# An Antibody Fv Against a HicB Family Antitoxin

Target, a type II toxin-antitoxin system HicB family antitoxin from uncultured Slackia sp. (possibly one domain of it): MGKYIYDAVLTPEEEGGYSVDVPALPGCFTCGDDYRDAVFMAADAMKTWIAAALADGRALPPYERAEAPEGCERVSVFVEALED

Starting binder, an antibody Fv, VH then VL: VH: DVQLQESGPSLVKPSQTLSLTCSVTGDSFRNKDWSWIRKFPGNRLEYMGYVSSRGDAYYNPSLKSRISITRDTSKNQYYLDLNSVTTEDTATYYCANYQTMYWGQGTLVTVSA VL: DIVLTQSPATLSVTPGNSVSLSCRASQSVSRNLHWYQQKSHESPRLLIKYISRRASGIPSRFRGRGRGTRFRLSINSVETEDFGMYFCQQRNFFSATFGGGTKLEIK

Folding the sequences together gives this model.
């Protein structure tokens, strides 16, 4: 199990919940029904992304502090993922 | 409002390279991921790939020997090059934002001798 | 690659009635399953993102459900403007795939 941290940017949606973006991880997007669900889904998406990248032999991006636009929230998310 | 407009030739000969441009107007070109998608006759959609906000490209494995997706952030444009085309590459080609899943109008490209 | 199988290929309905469209994935897609509508001579329009979340401006008669490998799009009280093609899409982080589509047509 590897230990990783990346920032997620949570964007409130007009109809409730959040869109979730992980800027350091290309293509890593999800959503949550509320703040807590969005953080859980960010962690889940990161774990899955890392597992897929490692399976493909891709180098993992370094941590970068994300910039959250006004009205959005930045959260640092710790995840554990299987290393191959 | 973000607008996506595909442009390029409508007719390409077999064995040539199909080259298309997507012009993006509105907000936030450089911080987004930009994709190409095509629709074949018979309503089958195929995701071709995208270029990330960091300039890296990710391709459908079925195309990766023939495809290149690049961008020019100074022009708010990104590009599709598909090499060695055959008549089976006849399709409507769409550009799309990967994050928002908003699509351009599409451009029909016919590959014919 | 993840294969999405949509059924039925064509669905005929009288306006006012309700329908349900099916999308089955060859393996789990978590929440990364989305639905598009494409009317004749238009580009695809996002209807439902992440299984059940309606895109902006999409009427509440459109509802998405599912988990794991089995997903459905429901349209309550179909209106004449709803006829056209419907596609499901999954996104993995480096690519995406589409289902074969369901044509919704007037009975």
């Amino acid at each position: 199990m590897g230990k990783y941290i990346y920032d997620a940017v949570l964007t409130p949606e007009e109809e409730g919940g959040y869109s979730v973006d992980v800027p350091a991880l290309p293509g890593c997007f999800t959503c949550g029904d509320d703040y807590r669900d969005a953080v859980f889904m960010a962690a889940d998406a990161m774990k899955t992304w890392i597992a897929a990248a490692l399976a493909d032999g891709r180098a993992l991006p370094p941590y970068e502090r994300a910039e959250a636009p006004e009205g959005c929230e930045r959260v640092s998310v710790f995840v554990e993922a299987l290393e191959d | 409002d973000v607008q996506l407009q595909e442009s390029g030739p409508s007719l390409v000969k077999p064995s040539q390279t199909l080259s298309l441009t997507c012009s993006v107007t509105g907000d936030s070109f450089r911080n987004k991921d930009w994709s190409w998608i095509r629709k074949f006759p018979g309503n089958r959609l195929e995701y071709m790939g995208y270029v990330s906000s960091r300039g890296d490209a990710y391709y459908n494995p079925s195309l990766k020997s023939r495809i290149s997706i690049t961008r020019d952030t100074s022009k708010n444009q990104y590009y599709l090059d598909l090499n060695s085309v055959t008549t089976e590459d006849t399709a409507t080609y769409y550009c799309a934002n990967y994050q928002t899943m908003y699509w351009g109008q599409g451009t029909l490209v016919t590959v014919s001798a | 690659d993840i294969v999405l199988t949509q059924s039925p290929a064509t669905l005929s309905v009288t306006p006012g009635n309700s329908v349900s469209l099916s999308c089955r994935a060859s393996q789990s897609v978590s929440r990364n399953l989305h639905w598009y509508q494409q009317k004749s001579h238009e580009s695809p329009r996002l209807l439902i993102k992440y299984i059940s979340r309606r895109a902006s401006g999409i009427p509440s008669r459109f509802r998405g459900r599912g988990r794991g490998t089995r997903f459905r799009l429901s349209i309550n009280s179909v209106e004449t403007e709803d006829f056209g093609m419907y596609f499901c899409q999954q996104r993995n982080f480096f690519s995406a795939t589409f289902g074969g589509g369901t044509k919704l047509e007037i009975k």

The structures and the outcomes here both come from a structure prediction model; no assay has measured any binding. Residues are numbered sequentially along each chain.

The site on the target joins a strand region (Pro26 to Asp33) to a helix carrying Met41, Ala45, Thr48, Trp49, Ala52 and Ala53. Greasy and aromatic surface lies in the middle, with acidic residues such as Glu13, Asp33 and Glu64 around it. In the starting model, VL Phe93 and Phe94 cover the helix, VL Tyr50 and Arg53 sit over the strands, and VH Arg54 reaches Glu64. Each design below edits the template, meaning the best design so far.

## Design 1: VH Asp33 to Glu with VH Arg54 to Lys

Problem: Position 33 is in CDR-H1 and position 54 in CDR-H2. Choose one label for the predicted effect of this pair: beneficial, detrimental, or neutral.

Solution: Beneficial, by prediction, so both edits join the template. VH Asp33 only grazes the target's Gly27 and Phe29; Glu33 hydrogen-bonds to the backbone of Gly27 and packs against Phe29. Lys54 keeps the salt bridge to Glu64. Glu's extra length probably helps it reach, but the edits came together, so neither earns the credit alone.

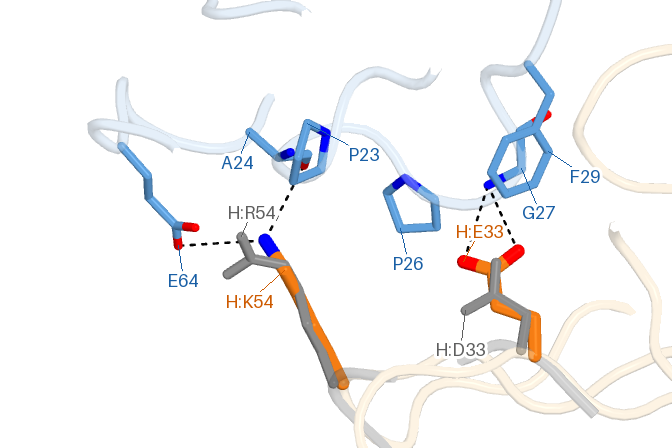
VH Asp33 to Glu and Arg54 to Lys, with the old side chains in gray, the new ones in orange and target residues including Gly27, Phe29 and Glu64 in blue. Here and below, any dashes link polar atoms that lie close in one sampled model; some don't hold up in repeat predictions, and the text doesn't count them.

## Design 2: VL Phe93 to Leu

Problem: Position 93 is in CDR-L3, facing the target's helix. Tag the predicted binding of this variant: better, worse, or tie.

Solution: Worse, in the model's view; the template stays. Phe93 packs on the target's Gly27, Cys28, Ala45, Thr48 and Trp49. Leu93 keeps only Thr48 and Trp49, plus a backbone hydrogen bond with Gly27. A likely reason is that Leu lacks the broad aromatic face that Phe offers this greasy patch.

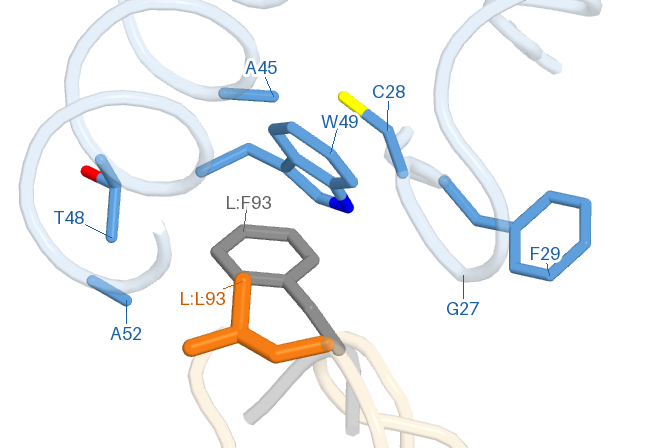
VL Phe93 to Leu, with target residues including Cys28, Thr48 and Trp49.

## Design 3: VL Tyr50 to Asn

Problem: Position 50 is in CDR-L2, above the target's strands. Suppose Asn replaced Tyr here. What would happen to predicted binding?

Solution: Probably little change at all, so the template stays. Tyr50 packs on the target's Thr30 and Cys31, while Asn50 keeps only Cys31. VL Arg31 newly packs on Cys31, which may make up for some of the loss.

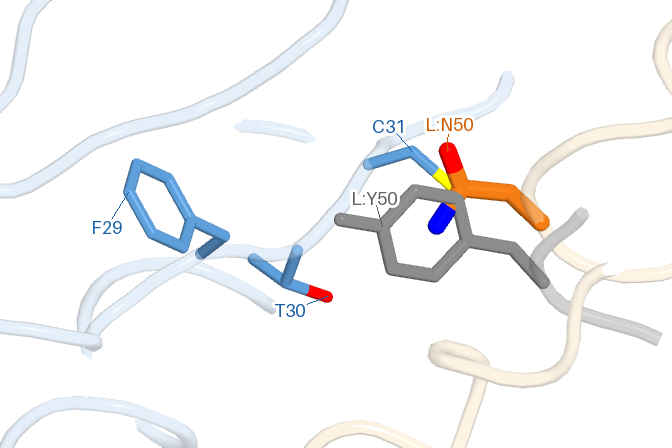
VL Tyr50 to Asn, with the target's Phe29, Thr30 and Cys31.

## Design 4: VH Glu33 to Asp with VL Asn32 to Tyr

Problem: One edit reverses an earlier change in CDR-H1; the other puts an aromatic residue in CDR-L1. Is this variant predicted to bind the target worse?

Solution: Yes, worse, and the template stays. VH Asp33 loses the hydrogen bond to Gly27's backbone and the packing on Phe29 that Glu33 provides. VL Tyr32 gains packing on the target's Thr30, where Asn32 made only slight contact with Phe29. The shorter acid may be the cost, but the pair cannot separate the two effects.

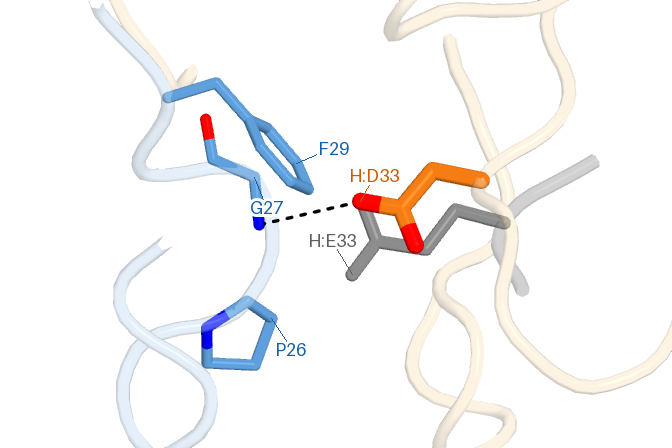
VH Glu33 to Asp, with the target's Pro26, Gly27 and Phe29.

## Design 5: VL Phe94 to Asn

Problem: Position 94 is in CDR-L3, beside Phe93. Would ordering this edit give a better binder than the template, going by the prediction?

Solution: No, a worse binder is expected, and the template stays. Phe94 packs on the target's Trp49, Ala52, Ala53 and Arg58; Asn94 holds no steady contact. A small polar side chain is probably a poor substitute for an aromatic ring on this largely greasy surface.

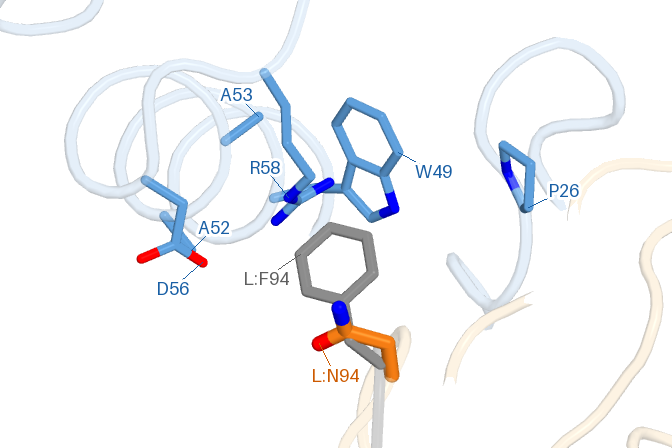
VL Phe94 to Asn, with target residues including Trp49, Ala52, Ala53 and Arg58.

## Design 6: VH Ser53 to Arg

Problem: Position 53 is in CDR-H2, where Ser has no steady contact with the target. Would this variant be a stronger or a weaker candidate for binding?

Solution: Stronger, it seems from the prediction, and Arg53 joins the template. It forms a salt bridge with the target's Asp21 and packs on Pro23. The simplest inference is that a long, positive side chain finds an acidic partner that Ser could not engage.

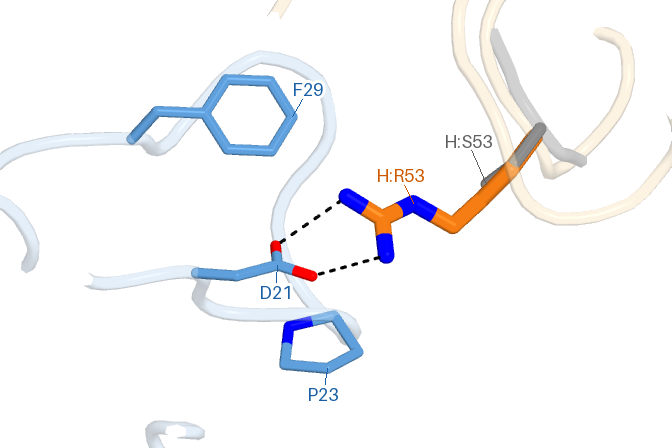
VH Ser53 to Arg, with the target's Asp21, Pro23 and Phe29.

## Design 7: VL Arg53 to Leu with VL Phe93 to Gly

Problem: Position 53 is in CDR-L2 and position 93 in CDR-L3. Choose one label for the predicted effect of the pair: beneficial, detrimental, or neutral.

Solution: Detrimental, and by a large predicted margin; the template stays. VL Arg53 bridges the target's Glu13 and Asp33, hydrogen-bonds to Gly16's backbone and packs on Cys31, whereas Leu53 only brushes the surface. Gly93 gives up nearly all of Phe93's packing. Losing both charge and aromatic bulk plausibly hurts, in shares the pair cannot reveal.

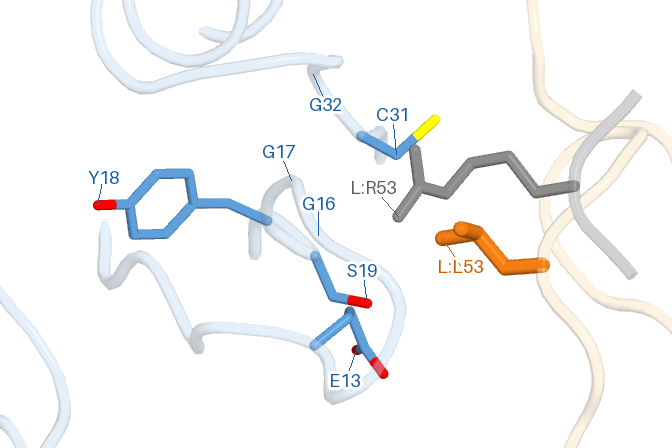
VL Arg53 to Leu, with target residues including Glu13, Gly16 and Cys31.

## Design 8: VL Tyr50 to Ala

Problem: The CDR-L2 position that took Asn is now cut back to a methyl group. Tag the predicted binding: better, worse, or tie.

Solution: Worse, the model predicts, and the template stays. Tyr50's packing on the target's Thr30 and Cys31 shrinks to slight contact with Cys31. Asn50 had kept its packing on Cys31, so Ala may simply be too small.

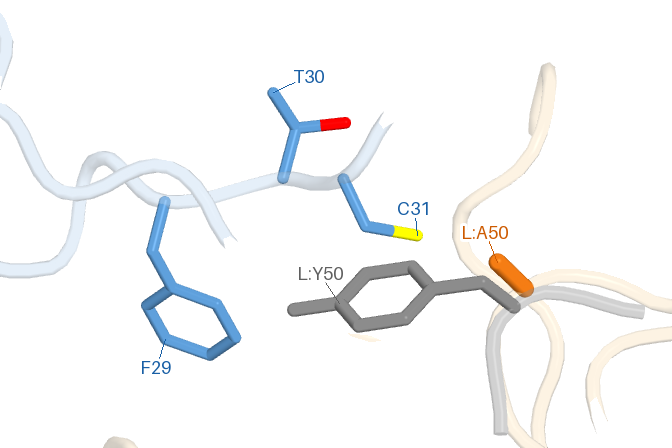
VL Tyr50 to Ala, with the target's Phe29, Thr30 and Cys31.

## Design 9: VL Phe93 to Leu, with VH Arg53 in place

Problem: Suppose this CDR-L3 edit were introduced again, now that the template carries VH Arg53. What would happen to predicted binding?

Solution: It would probably weaken, as before, and the template stays. Leu93 holds the target's Cys28, Thr48 and Trp49 but loses Gly27 and Ala45. VL Arg53 also loses its salt bridge with Glu13. The missing aromatic ring remains the likely reason.

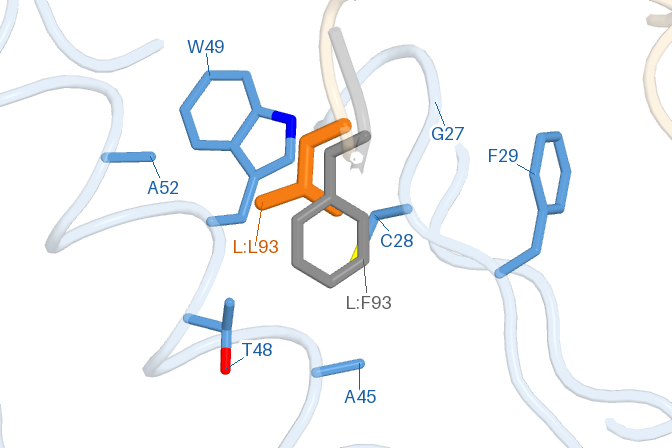
VL Phe93 to Leu on the later template, with target residues including Gly27, Ala45 and Trp49.

## Design 10: VH Arg53 to Tyr

Problem: In CDR-H2, an aromatic residue replaces the recently added Arg. Is this variant predicted to bind the target worse?

Solution: Yes, worse; the template keeps Arg53. Tyr53 loses the salt bridge to the target's Asp21 and touches Pro23 and Glu64 only lightly. Neighboring VH Lys54 also loses its contacts with Ala24. Tyr carries no positive charge to pair with Asp21, which probably matters here.

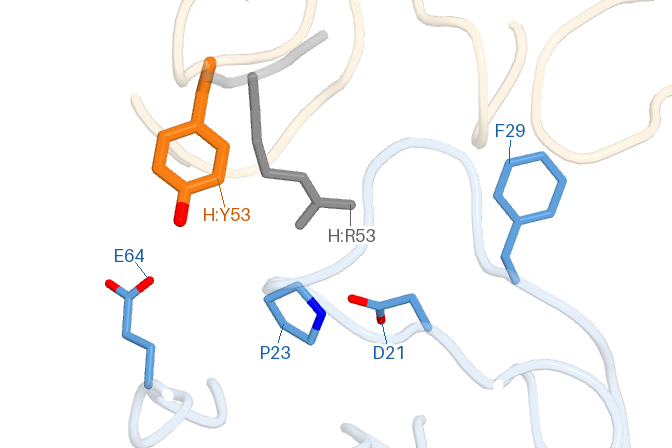
VH Arg53 to Tyr, with the target's Asp21, Pro23, Phe29 and Glu64.

## Design 11: VL Phe94 to Leu

Problem: This CDR-L3 edit keeps position 94 greasy but removes the ring. Would ordering it give a better binder than the template, by prediction?

Solution: No, a worse binder is expected, and the template stays. Leu94 packs only on the target's Ala52, losing Trp49, Ala53 and Arg58. Greasiness alone does not seem to be enough; the ring's size and aromatic character probably count too.

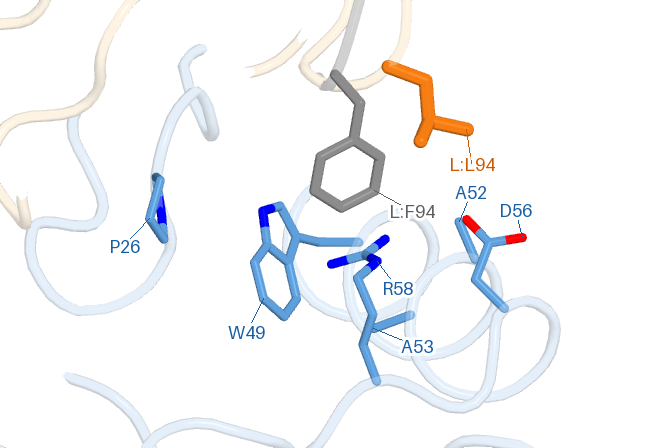
VL Phe94 to Leu, with target residues including Trp49, Ala52, Ala53 and Arg58.

## Design 12: VL Arg31 to Tyr

Problem: In CDR-L1, Arg31 bridges the target's Asp37 and packs on Met41. Would Tyr make a stronger or a weaker candidate?

Solution: Stronger, according to the prediction, and Tyr31 joins the template. The salt bridge goes, but Tyr31 packs on the target's Thr30, Met41 and Ala45 and hydrogen-bonds to Phe29's backbone. VL Tyr50 also gains packing on Phe29. An aromatic side chain with a polar group plausibly suits this mixed surface better than a charge does.

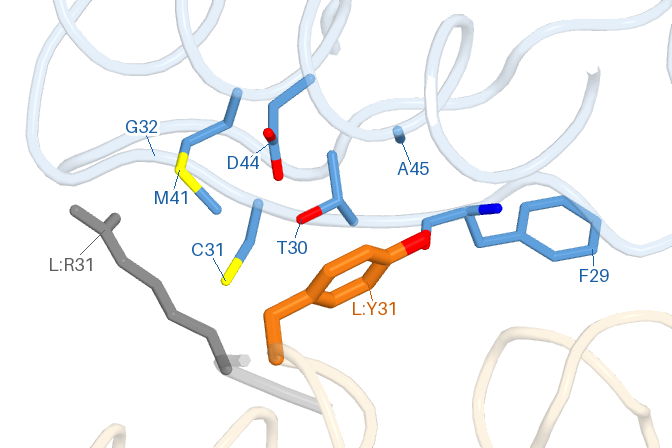
VL Arg31 to Tyr, with target residues including Phe29, Thr30, Met41 and Ala45.

## Design 13: VH Arg53 to Leu

Problem: CDR-H2 position 53 now receives a greasy, uncharged side chain. Choose one label for the predicted effect: beneficial, detrimental, or neutral.

Solution: Detrimental, with a large predicted drop; the template stays. Leu53 has no steady target contact. VH Arg30 picks up a salt bridge with Asp21, yet VH Glu33 and Lys54 lose their hydrogen bonds to the backbones of Gly27 and Ala24. Leu's lack of charge is the likeliest root of the loss.

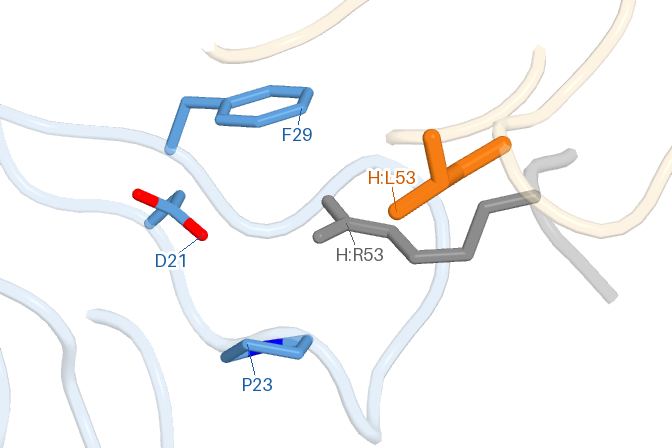
VH Arg53 to Leu, with the target's Asp21, Pro23 and Phe29.

## Design 14: VH Gln99 to Ser with VL Tyr50 to Gln

Problem: One edit shortens a CDR-H3 side chain; the other makes CDR-L2 position 50 polar. Tag the predicted binding: better, worse, or tie.

Solution: Worse, by a wide predicted margin, and the template stays. VH Ser99 still packs on the target's Phe29. VL Gln50 loses Phe29 but gains hydrogen bonds to Thr30 and to Cys31's backbone. VH Lys54 loses its hold on Ala24. This pair alone cannot assign the blame.

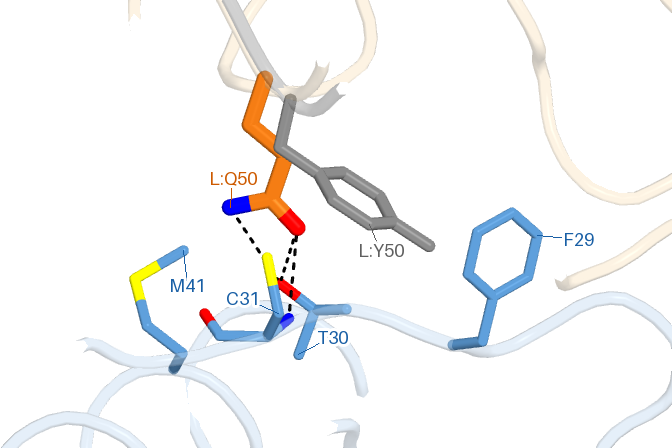
VL Tyr50 to Gln, made alongside VH Gln99 to Ser, with the target's Phe29, Thr30, Cys31 and Met41.

## Design 15: VL Tyr50 to Gln

Problem: Suppose the CDR-L2 edit were introduced by itself. What would happen to predicted binding?

Solution: It would probably weaken a great deal, so the template stays. Gln50 again gains hydrogen bonds at the target's Thr30 and Cys31 while losing Phe29, and VL Tyr31 loses its hydrogen bond to Phe29's backbone. The lost aromatic ring may matter, though the contacts do not fully explain so large a drop.

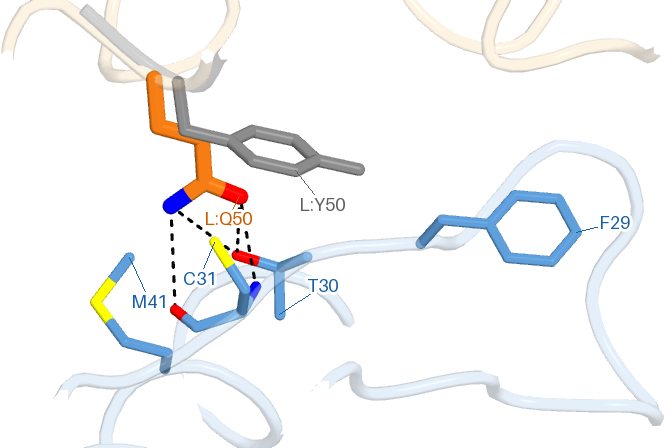
VL Tyr50 to Gln as a single edit, with the target's Phe29, Thr30, Cys31 and Met41.

## Design 16: VL Tyr50 to Phe with VL Phe93 to Val

Problem: CDR-L2 keeps its ring but loses a hydroxyl, while CDR-L3 loses a ring. Is this variant predicted to bind the target worse?

Solution: Yes, far worse, and the template stays. Phe50 packs on the target's Phe29, Thr30 and Cys31 just as Tyr50 does. Val93 trades Cys28 for Ala52, and VL Tyr31 loses its hydrogen bond to Phe29's backbone. The smaller, ringless Val is a plausible culprit, but the pair leaves that open.

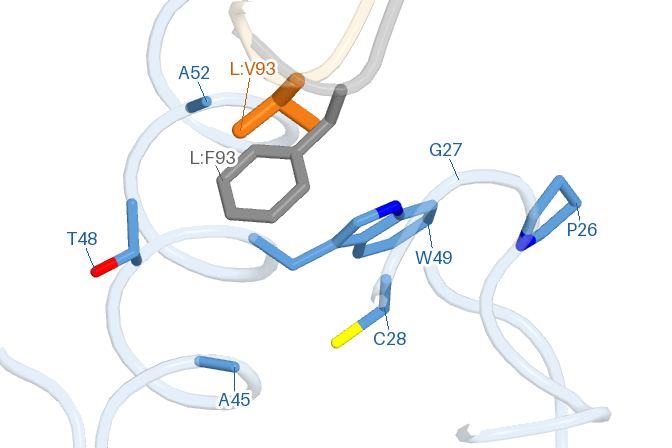
VL Phe93 to Val, with target residues including Cys28, Thr48, Trp49 and Ala52.

## The Best Design

The template from Design 12 is the overall best, predicted to bind far better than the start. It carries VH Asp33 to Glu, Ser53 to Arg and Arg54 to Lys, and VL Arg31 to Tyr.

Best design, VH then VL: VH: DVQLQESGPSLVKPSQTLSLTCSVTGDSFRNKEWSWIRKFPGNRLEYMGYVSRKGDAYYNPSLKSRISITRDTSKNQYYLDLNSVTTEDTATYYCANYQTMYWGQGTLVTVSA VL: DIVLTQSPATLSVTPGNSVSLSCRASQSVSYNLHWYQQKSHESPRLLIKYISRRASGIPSRFRGRGRGTRFRLSINSVETEDFGMYFCQQRNFFSATFGGGTKLEIK

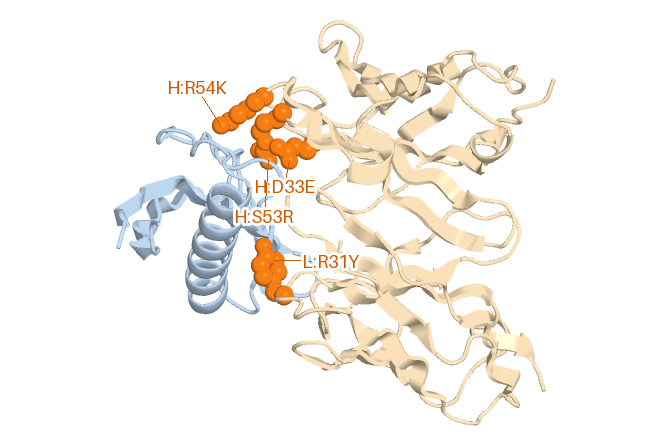
The whole complex, with the target in pale blue, the binder in pale orange and the side chains that differ from the start as orange spheres.

## What This Target Wants From a Binder

The predictions favor aromatic side chains over the target's helix and central strands. VL positions 93 and 94 both want Phe: Leu is predicted worse at each, and so is Asn at 94. VL position 31 favors Tyr over Arg. VL position 50 is best left as Tyr; Ala and Gln are predicted to weaken binding, while Asn looked neutral on an early template. Phe there was tried only alongside another edit.

Around that center, the predictions favor positive charge facing the target's acids. VH position 53 wants Arg, near Asp21; Ser, Tyr and Leu all do less well. VL Arg53 appears valuable beside Glu13 and Asp33, and VH Lys54 keeps the bridge to Glu64, but both were tested only in pairs. The same doubt covers VH Glu33, whose contacts with Gly27 and Phe29 look useful.

What to avoid is trimming the aromatic residues or neutralizing VH Arg53. New hydrogen bonds are no guarantee either: VL Gln50 gains them and is still predicted to be far worse.